# Fitting a minibinder to a BACK domain-containing protein

Oily side chains bind well when buried together, but charged ones need water or a suitable partner. This site, on a BACK domain-containing protein from Sauria, mixes the two: exposed leucines and aromatic rings lie among glutamates and lysines. A binder has to cover the first group while accommodating the second.

Target sequence: MKERSKNQVKLSGLSPTILESLVIYAYTSEIQITKRNVQSLLQAADLLQFAPVKKACERFLIRHLDVDNCLGMHSFAEHHVCSELEKESRRILLSRFDEVWAQEEFLEISSKKLQFILSRKNLGLWKEGAAVEPIVKWIAYDVEKRIECIYDLLRPSWLEGSSPLKKFLEPP

The starting design, a 73-residue minibinder with four helices: MKKYTKEELKEIRRERALKSPEFWEFIIDGIVDYLKNPKKREKYLRKAKKITKVSEEKKEFLEAIEKRLEKAL

In silico complex, binder last:
């Protein structure tokens, strides 16, 4: 059972259980959203254009946002064009960034995502120059692949105040 | 009298930093501090062993980290 079910889900990207739930929803207008199924259900609803289910899943995810999942949820929301989830996950990500970059999930983000985060003006909840530490930590996780990213990550706004890097960025 | 736009000044400052040996030493020092943690160092070394092909400039940078790390431990 699991072998056959697993193979079919891998190829289609949709599980029989999720598809069954959407079929039942189509007849009953009822659907159970849980922490275990919400992401798969949202993906399926998005693909199959079940807009009310997609929206309900989005609201469920918003209610469960916290520091330990907001990075992943922000990326998920961008991928599925969930504007409210994107907005709320972004708010937590930026307002509590000092807690977010301590998460292991932070080390897995792309350079584009880190650039997005570090370019936000409302990231200023932490001390001036505090952006250096998360950048160095992120690079150290995979130096060979990430050291070239410093070219794009180095921005004057992160170096205002008492940053150790300020001396390298002073005017000539 | 020489005047630069805001954008020109930003790029001048960025280029200065990227060409500065002191800037890169600062970056290396930060990476070495992070790798003083044995768990993080183990992950780094595991990834480094999988690297079979690197540019010469990356090779020099990685070697500088390794030399500094040996001294710090």
């Amino acid at each position: 059972m699991k072998e056959r079910s697993k193979n079919q889900v891998k190829l289609s990207g949709l599980s029989p259980t999720i598809l069954e739930s959407l079929v039942i929803y189509a007849y009953t207008s009822e659907i159970q959203i849980t922490k275990r199924n919400v992401q798969s259900l949202l993906q399926a609803a998005d693909l199959l254009q079940f807009a009310p289910v997609k929206k309900a899943c989005e609201r469920f995810l918003i209610r469960h946002l916290d520091v330990d999942n907001c990075l992943g949820m922000h990326s998920f929301a961008e991928h599925h064009v969930c504007s409210e989830l994107e907005k709320e996950s972004r708010r937590i990500l930026l307002s509590r960034f000092d807690e977010v970059w301590a998460q292991e999930e932070f080390l897995e983000i792309s350079s584009k995502k880190l650039q997005f985060i570090l370019s936000r003006k409302n990231l200023g909840l932490w001390k001036e120059g505090a952006a250096v530490e998360p950048i160095v930590k992120w690079i150290a996780y995979d130096v060979e692949k990430r050291i070239e990213c410093i070219y794009d990550l180095l921005r004057p706004s992160w170096l205002e105040g008492s940053s150790p890097l300020k001396k390298f960025l002073e005017p000539p | 009298m020489k005047k630069y736009t805001k954008e020109e000044l930003k790029e001048i400052r960025r280029e200065r930093a990227l060409k500065s040996p002191e800037f890169w030493e600062f970056i290396i020092d930060g990476i070495v501090d992070y790798l003083k943690n044995p768990k993080k160092r183990e992950k780094y070394l595991r990834k480094a062993k999988k690297i079979t092909k690197v540019s010469e400039e990356k090779k020099e940078f990685l070697e500088a980290i390794e030399k500094r790390l040996e001294k710090a431990l």

Every structure and effect here comes from computational prediction of the interface, not from measurement. Each design modifies the parent, meaning the best design so far. Residues numbered up to 73 are the binder's, and those above 100 are the target's.

## 1. What happens when aromatic rings are redistributed?

The changes are F to L at position 26, Y to F at 44, K to F at 58 and L to Y at 62. F26 touches target V132, P164 and L165, while Y44 and L62 meet V143. K58 forms salt bridges with E144 and E148.

Prediction: The modelled interaction gets much weaker, with no reliable bound arrangement. Losing K58's charge pairing is a plausible cause, though any of the four changes could contribute.

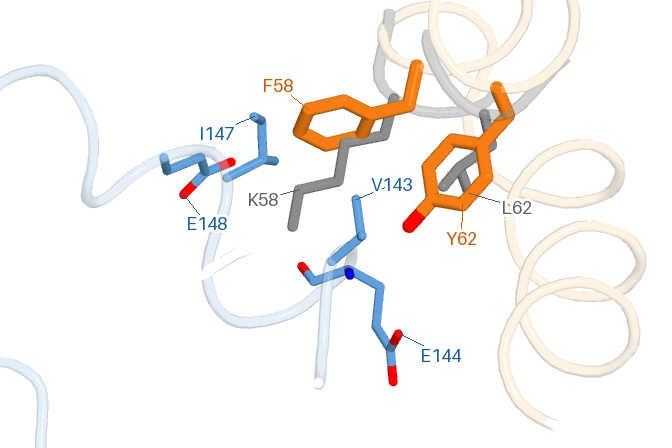
K to F at 58 and L to Y at 62 near V143, E144 and E148, with old side chains gray, new ones orange and target residues blue. Dashes in these pictures mark polar contacts in a single prediction; the text counts only contacts that most of the models share.

## 2. What do two larger aliphatic side chains do?

A to I at position 17 enlarges a helix 1 residue touching target F168. V to L at 54 lengthens a loop residue beside E144.

Prediction: This design is expected to be a stronger binder and becomes the parent. I17 reaches L154, L159 and L169 as well as F168, while L54 keeps the same partner. The gain probably comes from filling hydrophobic space that alanine leaves open.

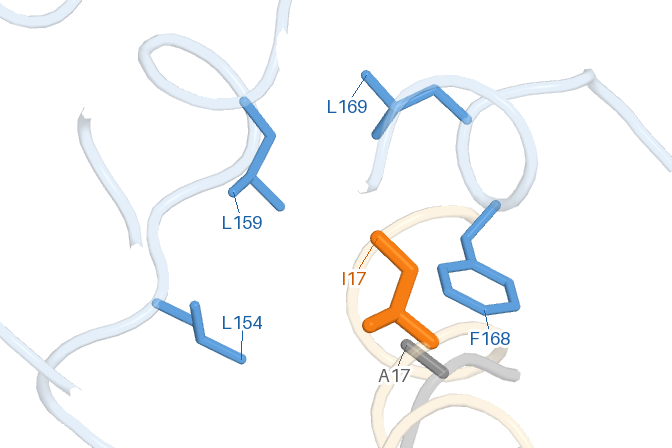
A to I at 17 among L154, L159, F168 and L169.

## 3. How do two arginines and a phenylalanine fare?

The changes are E to R at position 22, K to R at 43 and Y to F at 44. E22 rests on target F168, K43 grazes E104, and Y44 contacts V143.

Prediction: The modelled interface improves, and all three carry forward. R22 keeps F168, reaches P172 and hydrogen-bonds to the backbone of K167 and E170. R43 lies against Y141 and hydrogen-bonds to it, while F44 stays on V143. Arginine's long reach and multiple hydrogen-bond donors may help at both sites.

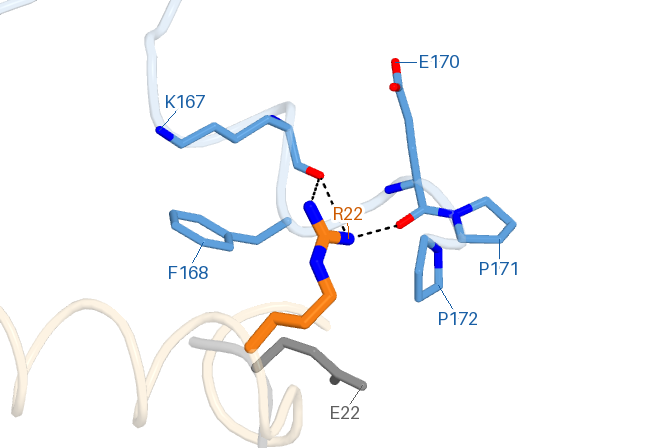
E to R at 22 beside K167, F168, E170 and P172.

## 4. What if two positive charges become hydrophobic?

This design changes R to F at position 13, K to L at 40 and K to R at 59. R13 lies against target L169, and neither lysine has a steady partner.

Prediction: The combination outperforms the parent in silico and replaces it. F13 settles on L154, P156 and L159, L40 meets Y141, and R59 makes no lasting contact. Covering more nonpolar surface at two separate sites is the likely benefit.

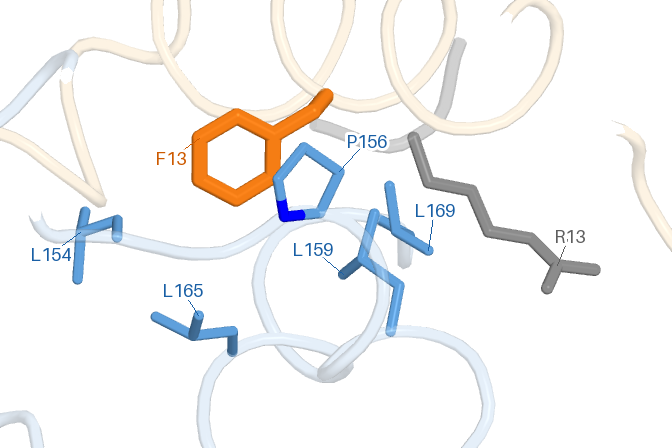
R to F at 13 near L154, P156, L159 and L169.

## 5. How does helix 2 respond to new charges and bulk?

The changes are R to E at position 22, G to L at 30 and Y to K at 34. R22 bonds to the target backbone, and G30 brushes V136. Y34 hydrogen-bonds to E133 and touches V136 and K137.

Prediction: The design is expected to be a far weaker binder. No dependable complex emerges, so the contacts cannot show which change, or combination, is responsible.

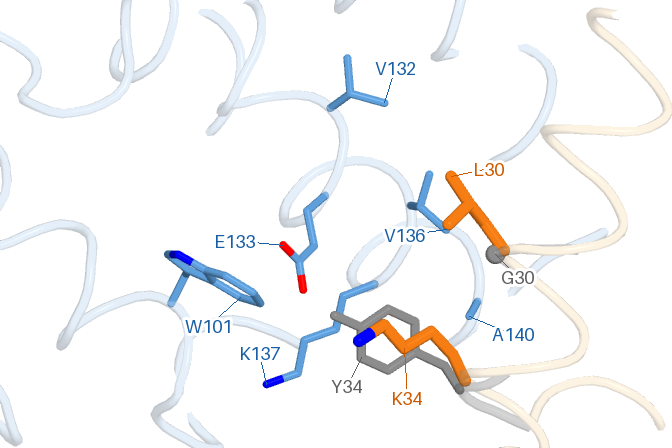
Y to K at 34 and G to L at 30, overlaid on the parent's pose near E133, V136 and K137.

## 6. What about growing one residue and shrinking another?

L to F at position 9 alters a contact with target E160. I to A at 65 trims a helix 4 residue that only skims V143.

Prediction: The modelled interface deteriorates sharply, leaving no trustworthy pose. The ring may fit poorly, or alanine may undermine the binder's own packing, but neither idea is tested alone.

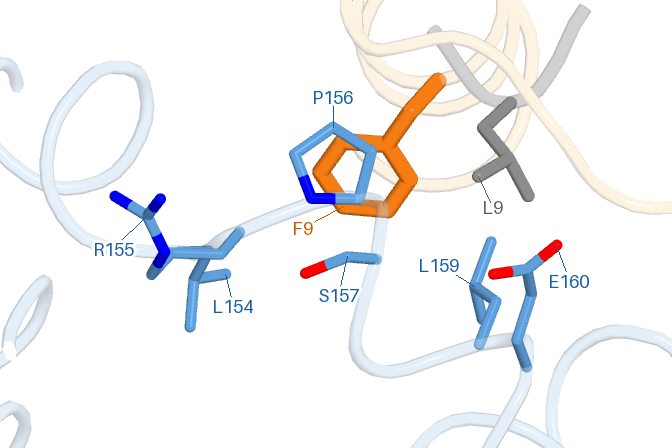
L to F at 9, overlaid on the parent's pose near P156, L159 and E160.

## 7. What does rearranging surface charge do?

The changes are K to D at position 10, D to E at 33, Y to K at 34 and T to E at 52. K10 grazes target P156, Y34 contacts E133, V136 and K137, and the other two lack steady partners.

Prediction: The set is predicted to strengthen binding and becomes the parent. K34 forms a salt bridge with E133, while the new acids add no contacts. Elsewhere, binder Y4 gains a backbone hydrogen bond to E160. Either could help, and lysine at 34, also present in design 5, is evidently acceptable in this setting.

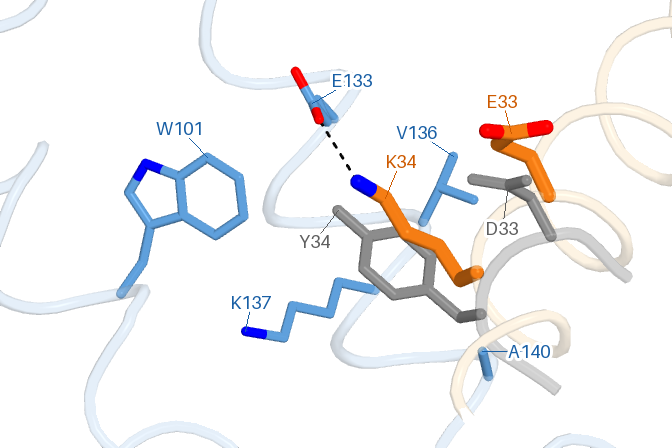
Y to K at 34 and D to E at 33 near E133, V136 and K137.

## 8. How do four changes across helices 1 and 2 combine?

They are I to N at position 12, L to Y at 18, F to I at 26 and K to L at 34. I12 touches target L169, L18 touches Y151, and K34 pairs with E133. F26 nestles among V132, P164, L165, K167 and F168.

Prediction: The modelled interaction gets far weaker, with no convincing placement. Design 1 also replaces F26, which suggests the ring matters, although both designs disturb other contacts too.

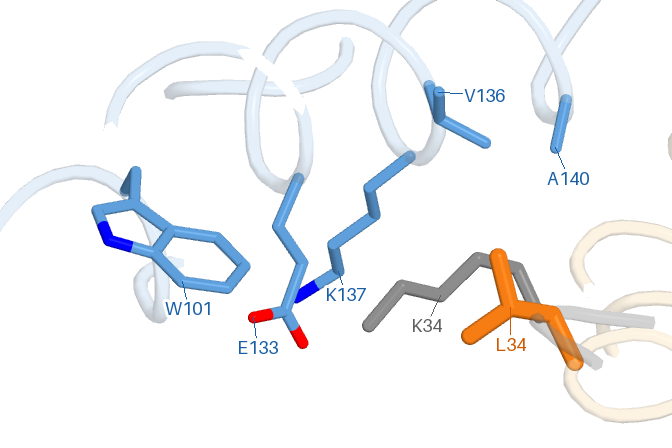
K to L at 34, overlaid on the parent's pose near E133, V136 and K137.

## 9. What do two glutamates and a leucine bring?

The changes are K to E at position 2, R to E at 22 and G to L at 30. K2 and G30 lightly touch target E160 and V136, respectively. R22 bonds to K167's backbone and rests on F168 and P172.

Prediction: The modelled interaction is essentially unchanged, so the parent stays. E22 gives up most of arginine's contacts, while L30 packs against V136, perhaps compensating. These two changes from design 5 are therefore tolerated here.

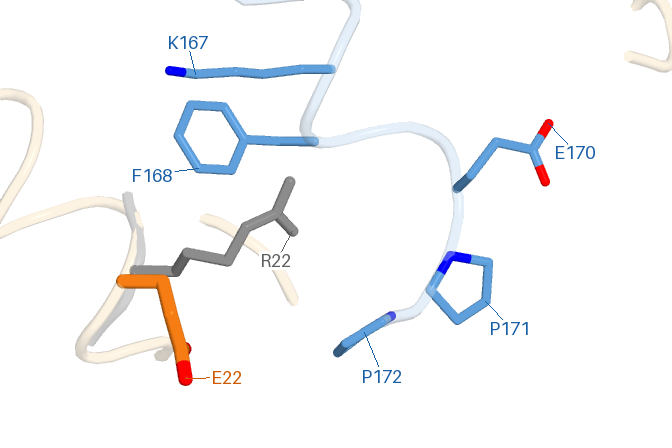
R to E at 22 beside K167, F168 and P172.

## 10. What happens away from the contact surface?

The changes are E to N at position 15 and R to K at 68. Neither original residue consistently touches the target.

Prediction: The design performs about like the parent in silico and is not kept. Neither new residue finds a partner, which probably explains the lack of effect.

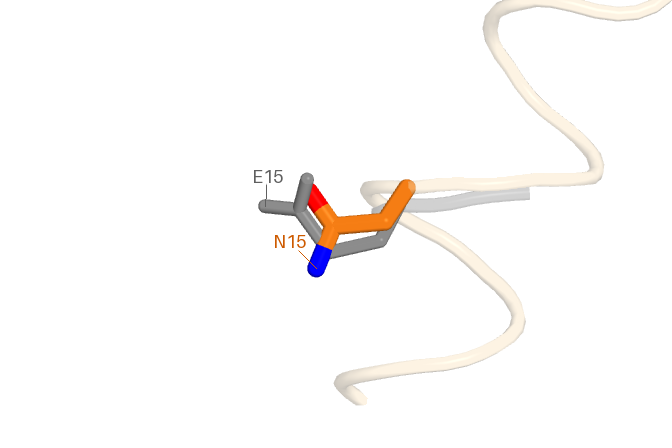
E to N at 15, with no target residue close enough to draw.

## 11. How do a hydroxyl, added bulk and a reversed charge combine?

This design changes F to Y at position 13, G to L at 30 and K to E at 34. F13 covers target L154, P156 and L159, G30 skims V136, and K34 pairs with E133.

Prediction: Expected binding stays about level, and the parent remains. Y13 keeps L154 and P156 and hydrogen-bonds to the backbone of I150 and Y151. L30 meets V136. These gains may offset placing E34 near the like-charged E133.

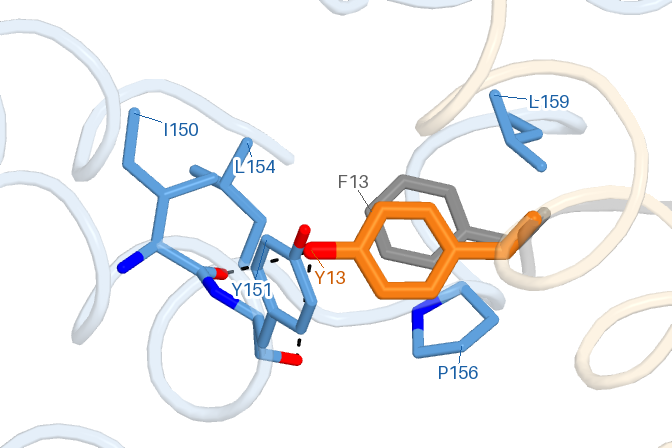
F to Y at 13 beside I150, Y151, L154 and P156.

## 12. What if positions 13 and 22 return to their starting residues?

F to R at position 13 and R to E at 22 accompany K to E at 34. The old residues contact the target's L154 patch, F168 region and E133, respectively.

Prediction: This design underperforms in silico. R13 keeps P156 and bonds to L169's backbone but leaves L154 and L159. Binder Y4 also loses E160. Both glutamates appear in earlier neutral designs, so suspicion falls on the missing ring, though the losses may be cumulative.

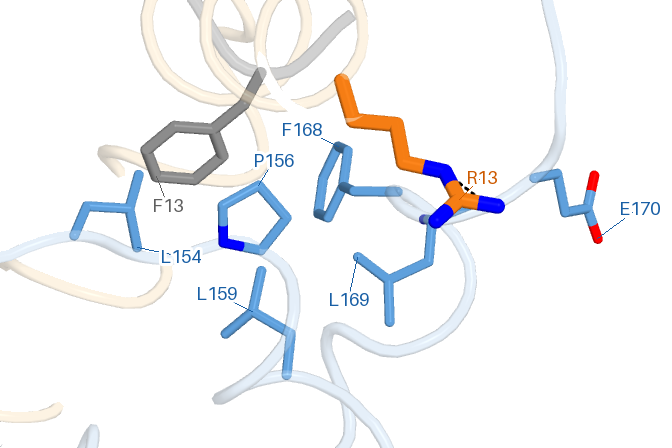
F to R at 13 near L154, P156, L159 and L169.

## 13. What follows from removing two positive charges and adding a ring?

The changes are R to Q at position 14, K to E at 47 and L to Y at 54. R14 brushes target Y151, K47 forms a salt bridge with D142, and L54 lies against E144.

Prediction: The set is predicted to weaken binding severely, and no credible pose remains. Repulsion between E47 and the acidic stretch around D142 is a reasonable, unproven explanation.

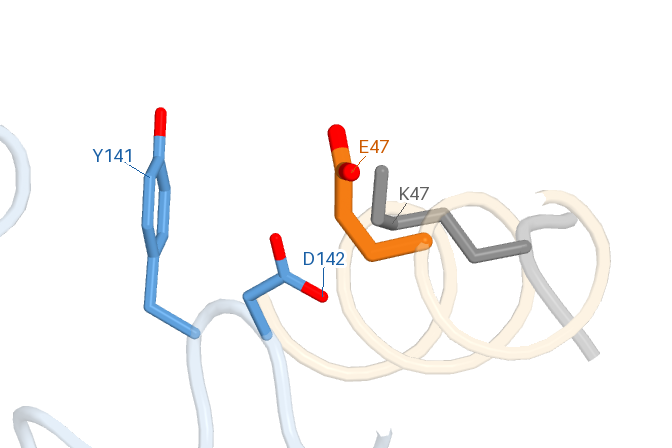
K to E at 47, overlaid on the parent's pose beside Y141 and D142.

## 14. What if the ring on helix 1 moves one turn?

L to W at position 9 and F to L at 13 come with K to D at 34. L9 touches target P156 and E160, F13 covers L154, P156 and L159, and K34 pairs with E133.

Prediction: The modelled interface deteriorates. W9 spreads over L154, R155, P156 and L159, while L13 sits on Y151 and L154. D34 has no salt bridge to E133, and Y4 loses E160. Tryptophan's broad coverage apparently cannot make up for the accompanying losses.

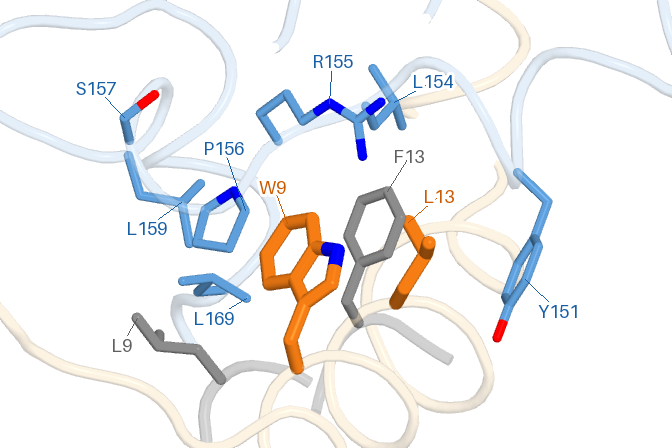
L to W at 9 and F to L at 13 near Y151, L154, P156 and L159.

## 15. How do different hydrophobic shapes suit V143 and E144?

The changes are L to F at position 54, L to F at 62 and I to L at 65. L54 touches target E144, L62 touches V143 and E144, and I65 grazes V143.

Prediction: The design is expected to be a weaker binder. The rings find no new partners, although L65 sits more firmly on V143. Local contacts do not explain the decline, but farther away Y4 loses E160 and F26 loses P164.

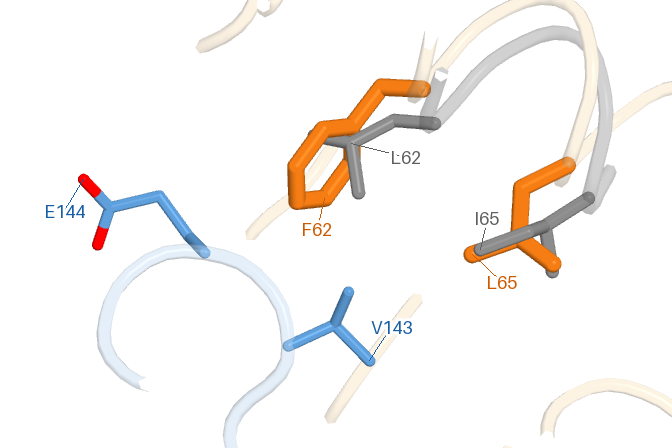
L to F at 62 and I to L at 65 beside V143 and E144.

## 16. What if helix 1 becomes more polar and helix 2 more aromatic?

This design changes L to S at position 9, F to R at 13 and R to Y at 22. L9 and F13 flank target P156, while R22 contacts K167, F168 and P172.

Prediction: The modelled interaction gets weaker. S9 has no steady partner, R13 shifts to L169, and Y22 keeps only F168. As in design 12, uncovering the hydrophobic patch probably contributes.

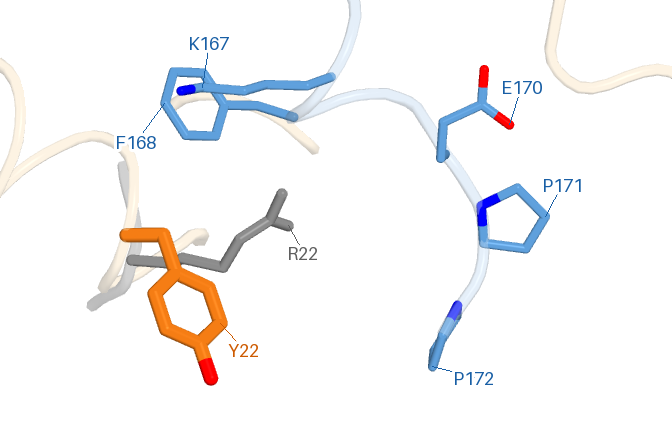
R to Y at 22 beside K167, F168 and P172.

## 17. How do a tryptophan and a glutamate fit between the proteins?

The changes are I to W at position 27 and L to E at 62. I27 touches target I150, and L62 lies on V143 and E144.

Prediction: The design badly underperforms in silico, with no reliable complex. Tryptophan may crowd the interface, and glutamate may be repelled by E144.

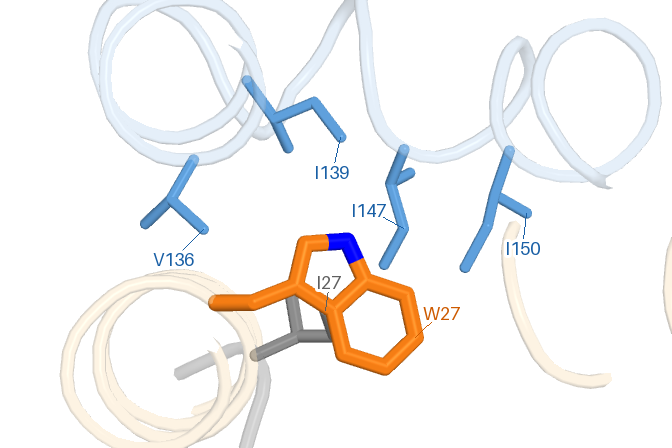
I to W at 27 near V136, I139, I147 and I150.

## What this target wants

The best design is design 7, which also carries the changes from designs 2, 3 and 4. It is expected to be a much stronger binder than the start.

Final sequence: MKKYTKEELDEIFRERILKSPRFWEFIIDGIVEKLKNPKLRERFLRKAKKIEKLSEEKREFLEAIEKRLEKAL

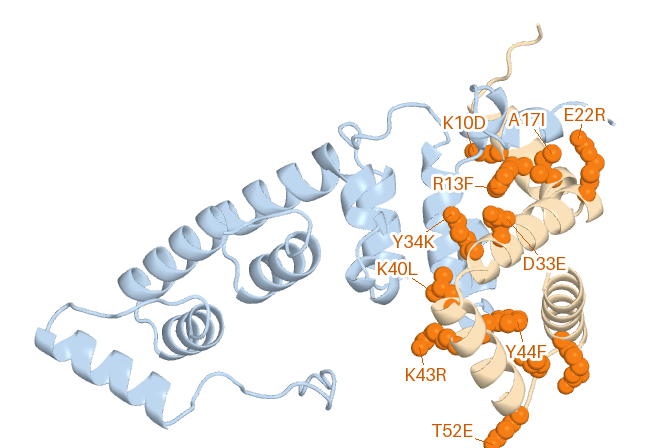
The final complex, with the target pale blue, the binder pale orange and side chains that differ from the start as orange spheres.

The predictions favor hydrophobic coverage of target L154, P156, L159 and F168, with an aromatic ring at binder position 13 and isoleucine at 17. F23, W24, F26 and I27 continue this nonpolar face, L40 covers Y141, and F44, F61 and L62 gather around V143.

Around that core, they favor lysines at 47 and 58 facing D142, E144 and E148, and arginine at 43 bonding to Y141. R22 and K34 make suitable polar contacts but can be replaced in some combinations. Y4's contact with E160 also looks worth preserving.

The models argue against arginine at 13, acids at 47 or 62, smaller residues at 26, and rings at 9, 27, 54 or 62. These warnings rest on grouped changes, so each individual one remains an inference.